# Designing a minibinder against an Orange domain-containing protein

The target is the Orange domain-containing protein of *Ligilactobacillus hayakitensis*.

Target sequence: MEGIRLNDEKYDKMVKRILENLQPYFKLQKINTIYSIQVVDNPYQKKYNFFFVIAKKKQRTRSIPIGILHDYRMEALEELCHQLKQKVDFTLRFENFEAQTWDDGRKIYDI

Starting binder sequence: SLEELLKQLVEIAKKKFKEGPSKPISKVKSKEGEEFVAYIMPDEQTGDGYTFIFFLDDKTIHVYVDKDNNYEVEVFDNN

The predicted pose of the binder on its target:
Amino acid sequence: MEGIRLNDEKYDKMVKRILENLQPYFKLQKINTIYSIQVVDNPYQKKYNFFFVIAKKKQRTRSIPIGILHDYRMEALEELCHQLKQKVDFTLRFENFEAQTWDDGRKIYDI
Amino acid sequence: SLEELLKQLVEIAKKKFKEGPSKPISKVKSKEGEEFVAYIMPDEQTGDGYTFIFFLDDKTIHVYVDKDNNYEVEVFDNN
Repeated sequence: MEGIRLNDEKYDKMVKRILENLQPYFKLQKINTIYSIQVVDNPYQKKYNFFFVIAKKKQRTRSIPIGILHDYRMEALEELCHQLKQKVDFTLRFENFEAQTWDDGRKIYDI
Repeated sequence: SLEELLKQLVEIAKKKFKEGPSKPISKVKSKEGEEFVAYIMPDEQTGDGYTFIFFLDDKTIHVYVDKDNNYEVEVFDNN
């Protein structure tokens, strides 16, 4: 299984914290609500910002900051996002990653 | 003070709304010359507003502005 990291424990605490931070805002049976996680590349501060996005029809979209990855490397981001996606069904959307790729050259798509 | 900071950020957001944001993330300046990093996104659900997320060391501050110059602010502490 290429792409599986041996350091799955490395981000356990951060994943747990992200999940804890989004939990108060997630309602399991909300009609007309779309939930996603947005990952923003912040090159000015050299970090990745994670937001829980709550989109309701005809209401302003809310973006709740749920975590910050200070380890500003694509390998670190890929590991964290892989571990996070193992725990959630929400789409992970990537913002401000134009022309960037994962370390193996693959384009960065929503997952 | 927090009140003064929020006033500056709202003024920045209103100005950037009128100019039309050019990039999703950028450095922006207040009229007093203080510089901030902001993530700027259109609100597809309302169709007429933008959310400005300001990244400070200890806080993340969201300012929503619409075409009628109404605004809403949320302040989050970074942990």

All structures and binding effects described here are predicted by computation, not measured in a laboratory.

## Trial 1: I25M and M41E

With I25M in strand 1 and M41E in strand 2, the binder ranks higher than the start and becomes the working design. M25 still lies against target N42 and Y44 but leaves N96. Where M41 only grazed target Q38 and S63, E41 hydrogen-bonds to Q38, while binder Y39 withdraws from target Q38 and E95. A carboxylate plausibly suits the glutamine amide better than methionine does, although either edit could account for the gain.

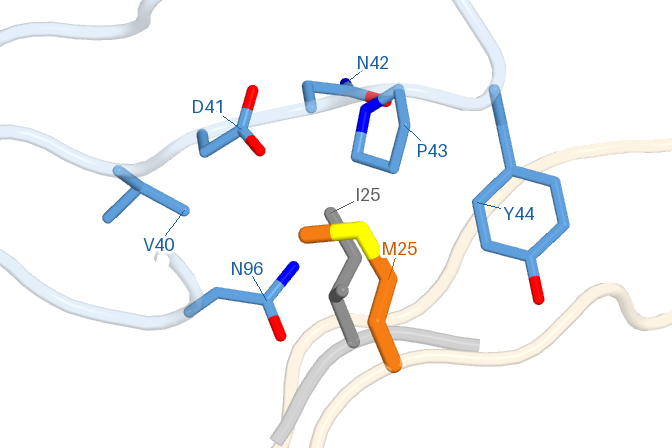
Binder edit I25M, with the old side chain in gray, the new one in orange and target residues, including N42, Y44 and N96, in blue. Only one of the repeated predictions is pictured each time, with dashes for its possible hydrogen bonds; the text follows the consensus of the predictions, so the two can differ.

## Trial 2: Y39K and E74R

Combining Y39K in strand 2 with E74R in strand 5 leaves predicted affinity about the same, and neither is kept. K39 preserves the contact with target V40 and adds a salt bridge to E95. R74, however, replaces the salt bridges to target R60 and R62 with a positive charge beside both. The two electrostatic changes may cancel.

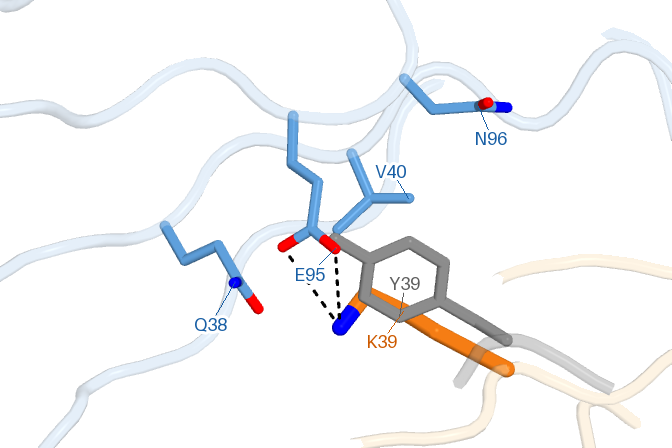
Binder edit Y39K near target Q38, V40 and E95.

## Trial 3: Y64A

The strand 4 edit Y64A ranks lower than the working design and is dropped. Alanine still touches target R60, but presumably offers the arginine less surface than an aromatic ring. The binder's loop also loosens: D43 loses packing and a hydrogen bond with target T61, and T46 parts from target R60.

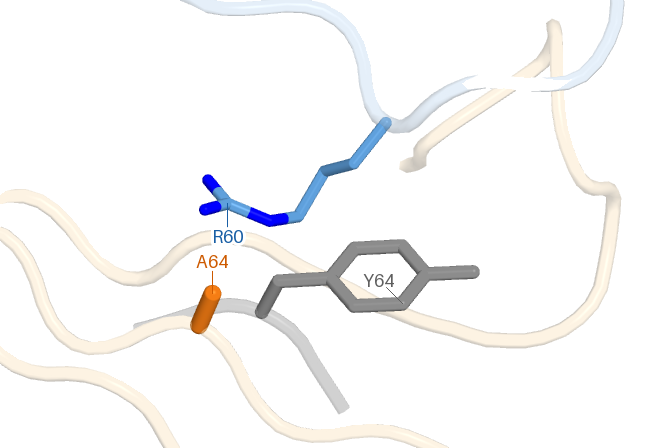
Binder edit Y64A beside target R60.

## Trial 4: T60V and E74R

Predicted affinity is far lower when T60V in strand 4 accompanies E74R, and the pair is discarded. Beforehand, binder T60 only skims target F51, while E74 pairs with target R60 and R62. The variant cannot be placed reliably on the target, so its contacts are unknown. Charge repulsion may contribute, but E74R was tolerated alongside Y39K, and a cost from valine cannot be excluded.

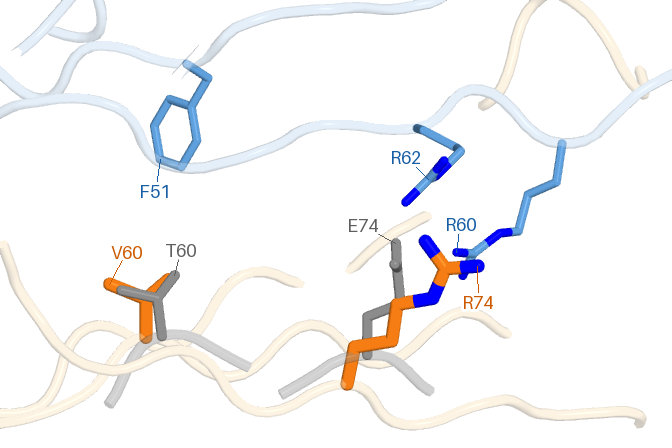
Binder edits T60V and E74R with target F51, R60 and R62.

## Trial 5: Q45R and F55N

Together, the loop edit Q45R and the strand 3 edit F55N are predicted to be very harmful, and are not retained. Binder residue 45 moves from target A55 and K56 to Q59 and R60, and binder D43 loses its hold on target T61. N55 keeps the backbone hydrogen bond to target Q45 but trades packing against N49 and F51 for a hydrogen bond to N49. The cost could come from the lost ring, from placing arginine beside a basic target loop, or from both.

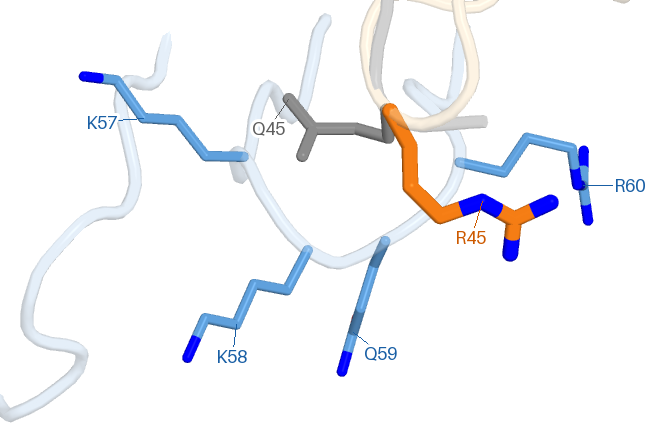
Binder edit Q45R near target K58, Q59 and R60, with the old binder overlaid on the new pose.

## Trial 6: K27F

K27F, in strand 1, is predicted to be harmless but brings no clear gain, so lysine stays. Both side chains rest against target Y44, suggesting that lysine's hydrocarbon stem serves about as well here as a ring.

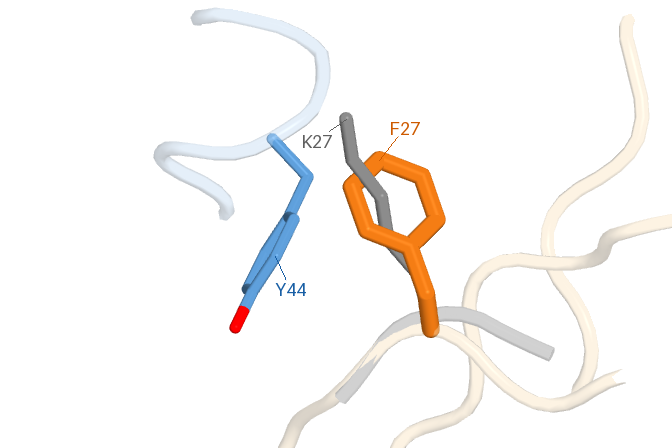
Binder edit K27F beside target Y44.

## Trial 7: E41S and E74G

The variant carrying E41S and E74G underperforms in silico, and both glutamates remain. Neither small replacement holds a stable contact, so the hydrogen bond to target Q38 and the salt bridges to R60 and R62 disappear. Binder N78 newly meets target I68, apparently without making up the difference. The two edits' costs cannot be separated.

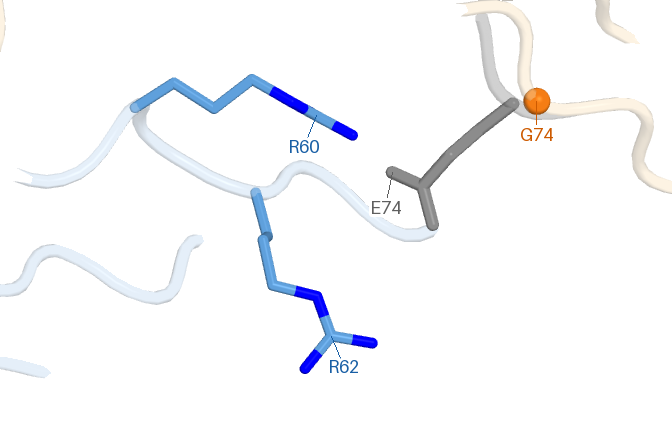
Binder edit E74G near target R60 and R62.

## Trial 8: F55Q

On its own, F55Q ranks far lower and is set aside. Glutamine hydrogen-bonds to target N49, but gives up phenylalanine's packing against N49 and F51 and its backbone bond to target Q45. Binder H62 also loses touch with target F51. A polar amide seems a poor substitute for a hydrophobic ring on this aromatic patch, which would fit the F55N variant too.

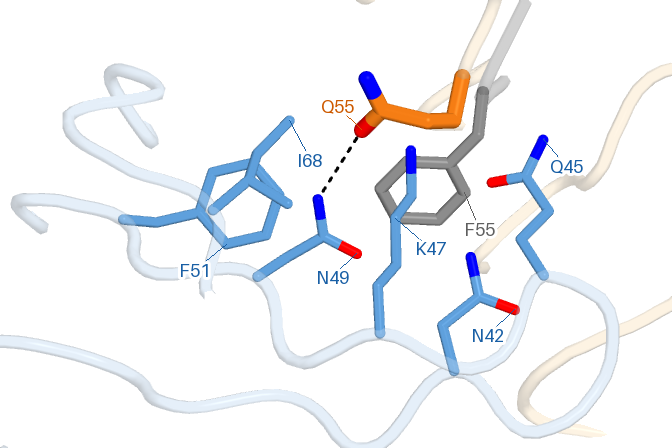
Binder edit F55Q among target Q45, N49 and F51.

## Trial 9: K27F and Y39V

Pairing K27F with Y39V gives much lower predicted affinity, leaving the working design unchanged. F27 again lies against target Y44, but V39 scarcely reaches target V40, which tyrosine covered. Binder E41 also ends up near the like charge of target E95. Since K27F alone was harmless, the shortening of residue 39 is the likelier cause.

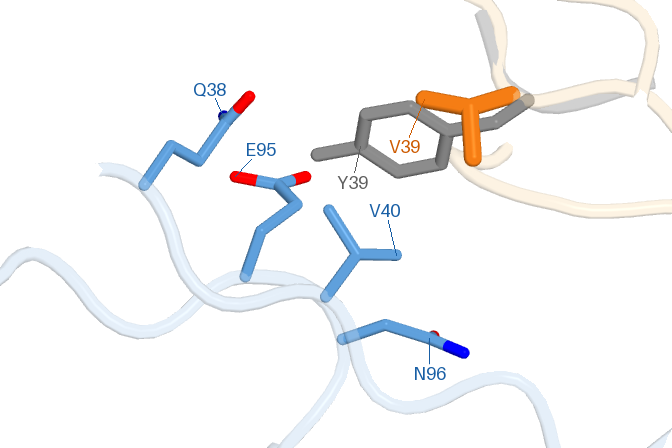
Binder edit Y39V near target Q38, V40 and E95.

## Trial 10: E74W

E74W is predicted to be harmful and is not adopted. Tryptophan keeps contact with target R60 but cannot form glutamate's salt bridges to R60 and R62, and binder E72 stops packing against target R60. Bulk apparently does not replace a complementary charge here.

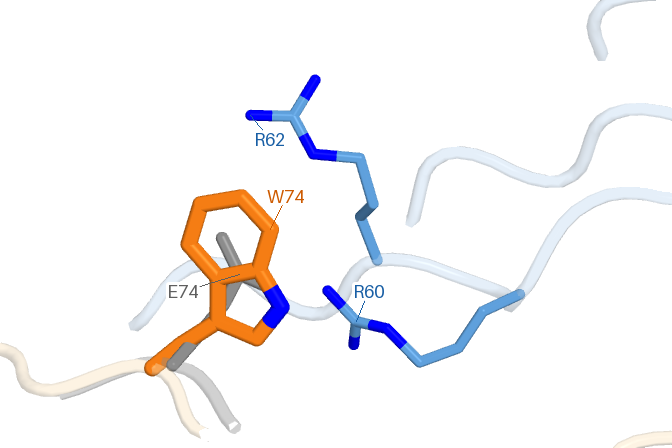
Binder edit E74W beside target R60 and R62.

## Trial 11: Q45E and F76Y

A binder with Q45E in the loop and F76Y in strand 5 outperforms the working design in silico and takes its place. E45 still lies against target A55 and K56, and Y76 against target I64 and P65, while binder E74 loses its packing against target R60. These contacts do not explain the gain. The added negative charge may complement target K56, K57 and K58, but no new salt bridge appears and neither edit is tested alone.

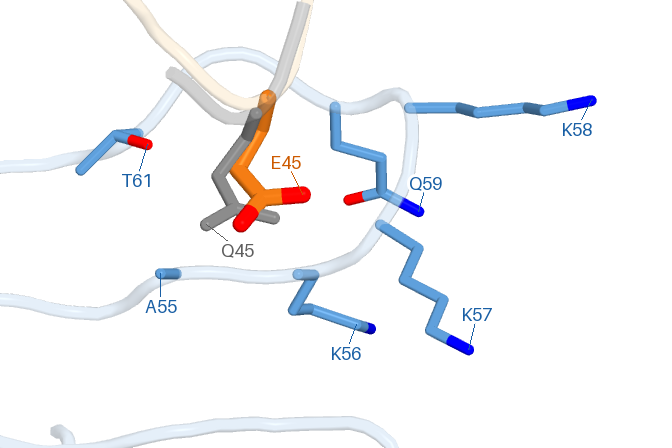
Binder edit Q45E near target A55, K56, K57 and K58.

## Trial 12: I53L and Y76E

Introducing I53L in strand 3 along with Y76E makes the design rank far lower, so both are abandoned. L53 keeps target F51 and adds S63, while E76 gains a salt bridge to target R62 and retains P65 but loses I64. Binder H62 meanwhile loses its contacts with target F51 and S63. The new charge pair seems insufficient to offset the disturbed packing, for which either edit could be responsible.

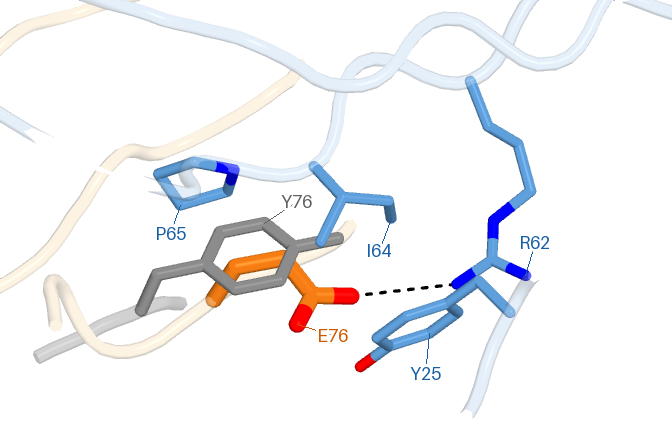
Binder edit Y76E near target R62, I64 and P65.

## Trial 13: E45S and Y76H

With E45S and Y76H, predicted affinity is lower, and the working design stands. S45 leaves target A55 and K56, forming a backbone hydrogen bond with K58 and another hydrogen bond with T61. H76 touches target P65 but no longer I64. The lost negative charge or the smaller, more polar ring may outweigh the new bonds.

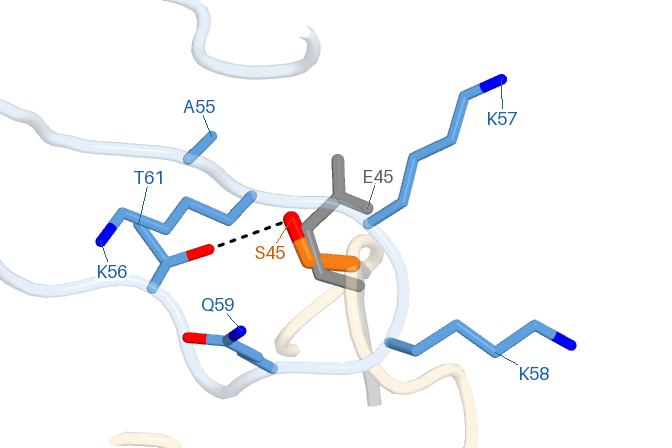
Binder edit E45S near target A55, K56, K58 and T61.

## Trial 14: F55Q

Applied to the updated working design, F55Q again underperforms severely in silico, and phenylalanine is retained. No dependable bound arrangement emerges, so new contacts cannot be described. The result supports the inference that the ring's packing against target N49 and F51 is central.

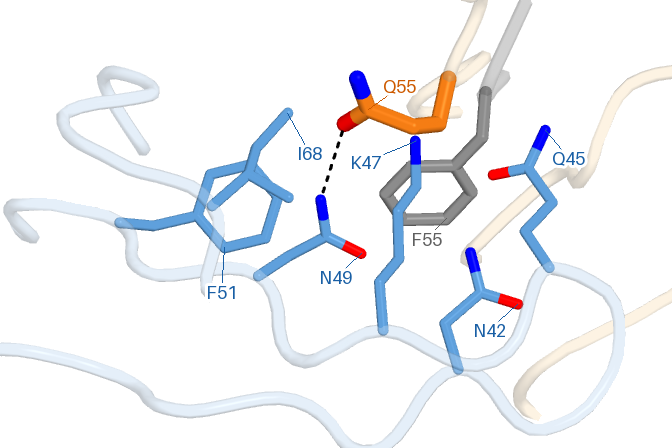
Binder edit F55Q with target Q45, N49 and F51.

## Trial 15: V37N and Y39N

The strand 2 edits V37N and Y39N rank lower together and are not carried forward. N37 keeps valine's contact with target Y44, but N39 only brushes target V40 and E95. As with Y39V, binder E41 approaches target E95, and here binder Y76 also loses target I64. Weakened contact with target V40 is again a plausible cause, though V37N may contribute.

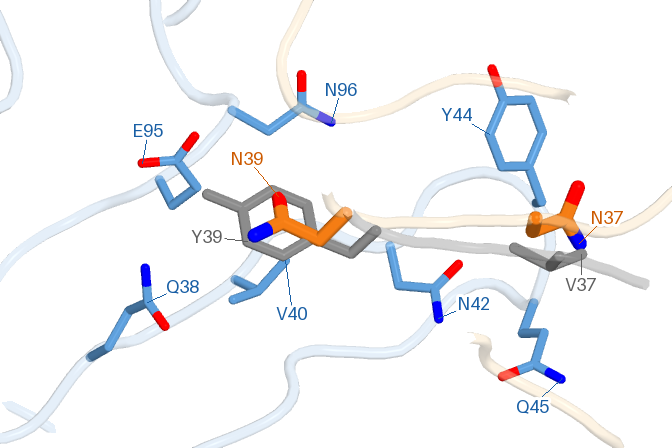
Binder edits V37N and Y39N near target V40, Y44 and E95.

## Trial 16: Y64Q and E72D

The combination of Y64Q and the strand 5 edit E72D is predicted to be strongly harmful and is rejected. Q64 still touches target R60, but the shorter D72 hardly reaches that arginine and loses the salt bridge. Binder D43 loosens from target T61, as it did with Y64A, and binder H62 leaves target F51. Both edits may erode the binder's grip around the arginine.

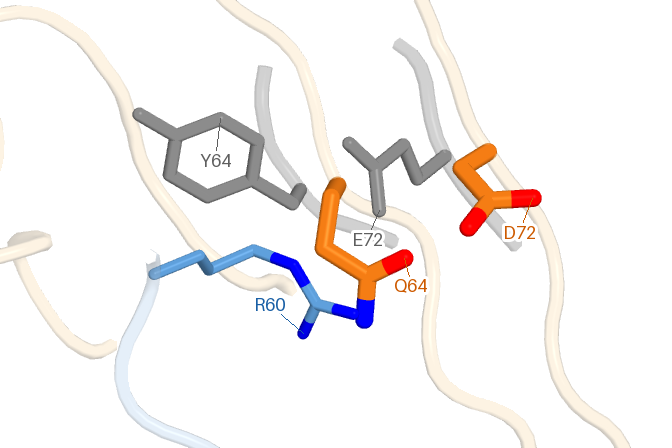
Binder edits Y64Q and E72D beside target R60.

## Trial 17: H62I

H62I, in strand 4, yields far higher predicted affinity and enters the working design. Histidine touched target F51 and S63 and hydrogen-bonded to the S63 backbone. Isoleucine keeps only the packing against S63, while binder T60 now meets target P65. The contacts alone do not explain so large a gain. A β-branched, nonpolar residue may stabilize the strand and cost less to bury than histidine.

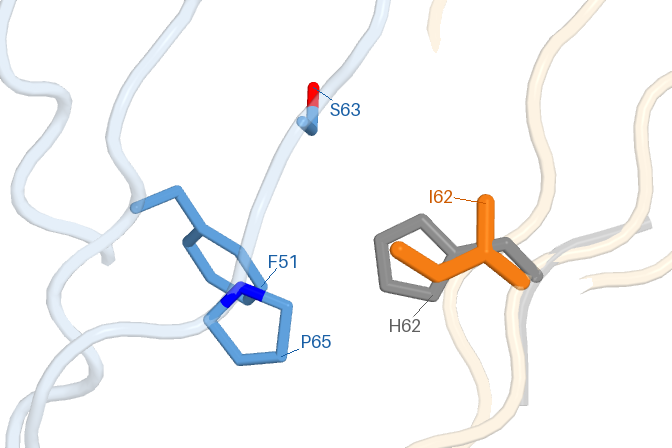
Binder edit H62I near target F51, S63 and P65.

## The final design and what the target favors

The best design is that of trial 17, which carries I25M, M41E, Q45E, H62I and F76Y and ranks far higher than the start.

Final binder sequence: SLEELLKQLVEIAKKKFKEGPSKPMSKVKSKEGEEFVAYIEPDEETGDGYTFIFFLDDKTIIVYVDKDNNYEVEVYDNN

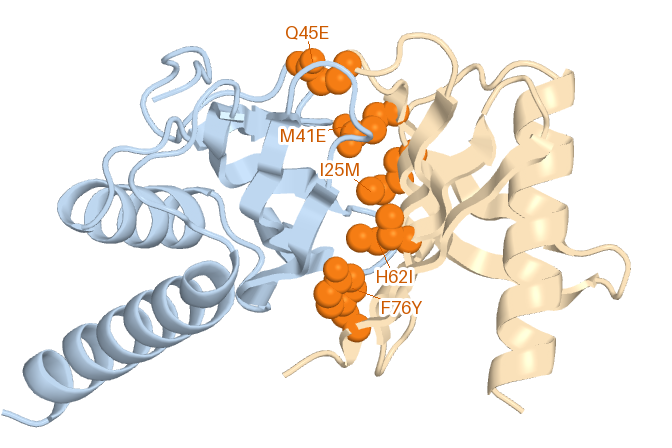
The final complex, with the target in pale blue, the binder in pale orange and side chains that differ from the start as orange spheres.

The predictions favor a hydrophobic center, with binder F55 against target N49 and F51, binder I53 against target F51, and binder I62 against target S63. Single edits give the clearest support for positions 55 and 62. Around this center, they favor a side chain at binder position 39 long enough to cover target V40, and phenylalanine or tyrosine at 76 to span target I64 and P65. Binder position 27 accepts either lysine or phenylalanine.

Along the target's basic stretch from K56 to R62, the predictions favor glutamates at binder positions 45, 72 and 74, with binder Y64 against target R60 and binder D43 bonded to target T61. Binder E41 supplies a partner for target Q38. Several of these preferences rest on paired edits and are less certain. The changes to avoid, as modelled, are polar amides at 55, short side chains at 39, removal of the ring at 64, and uncompensated loss of the salt bridges to the target's arginines.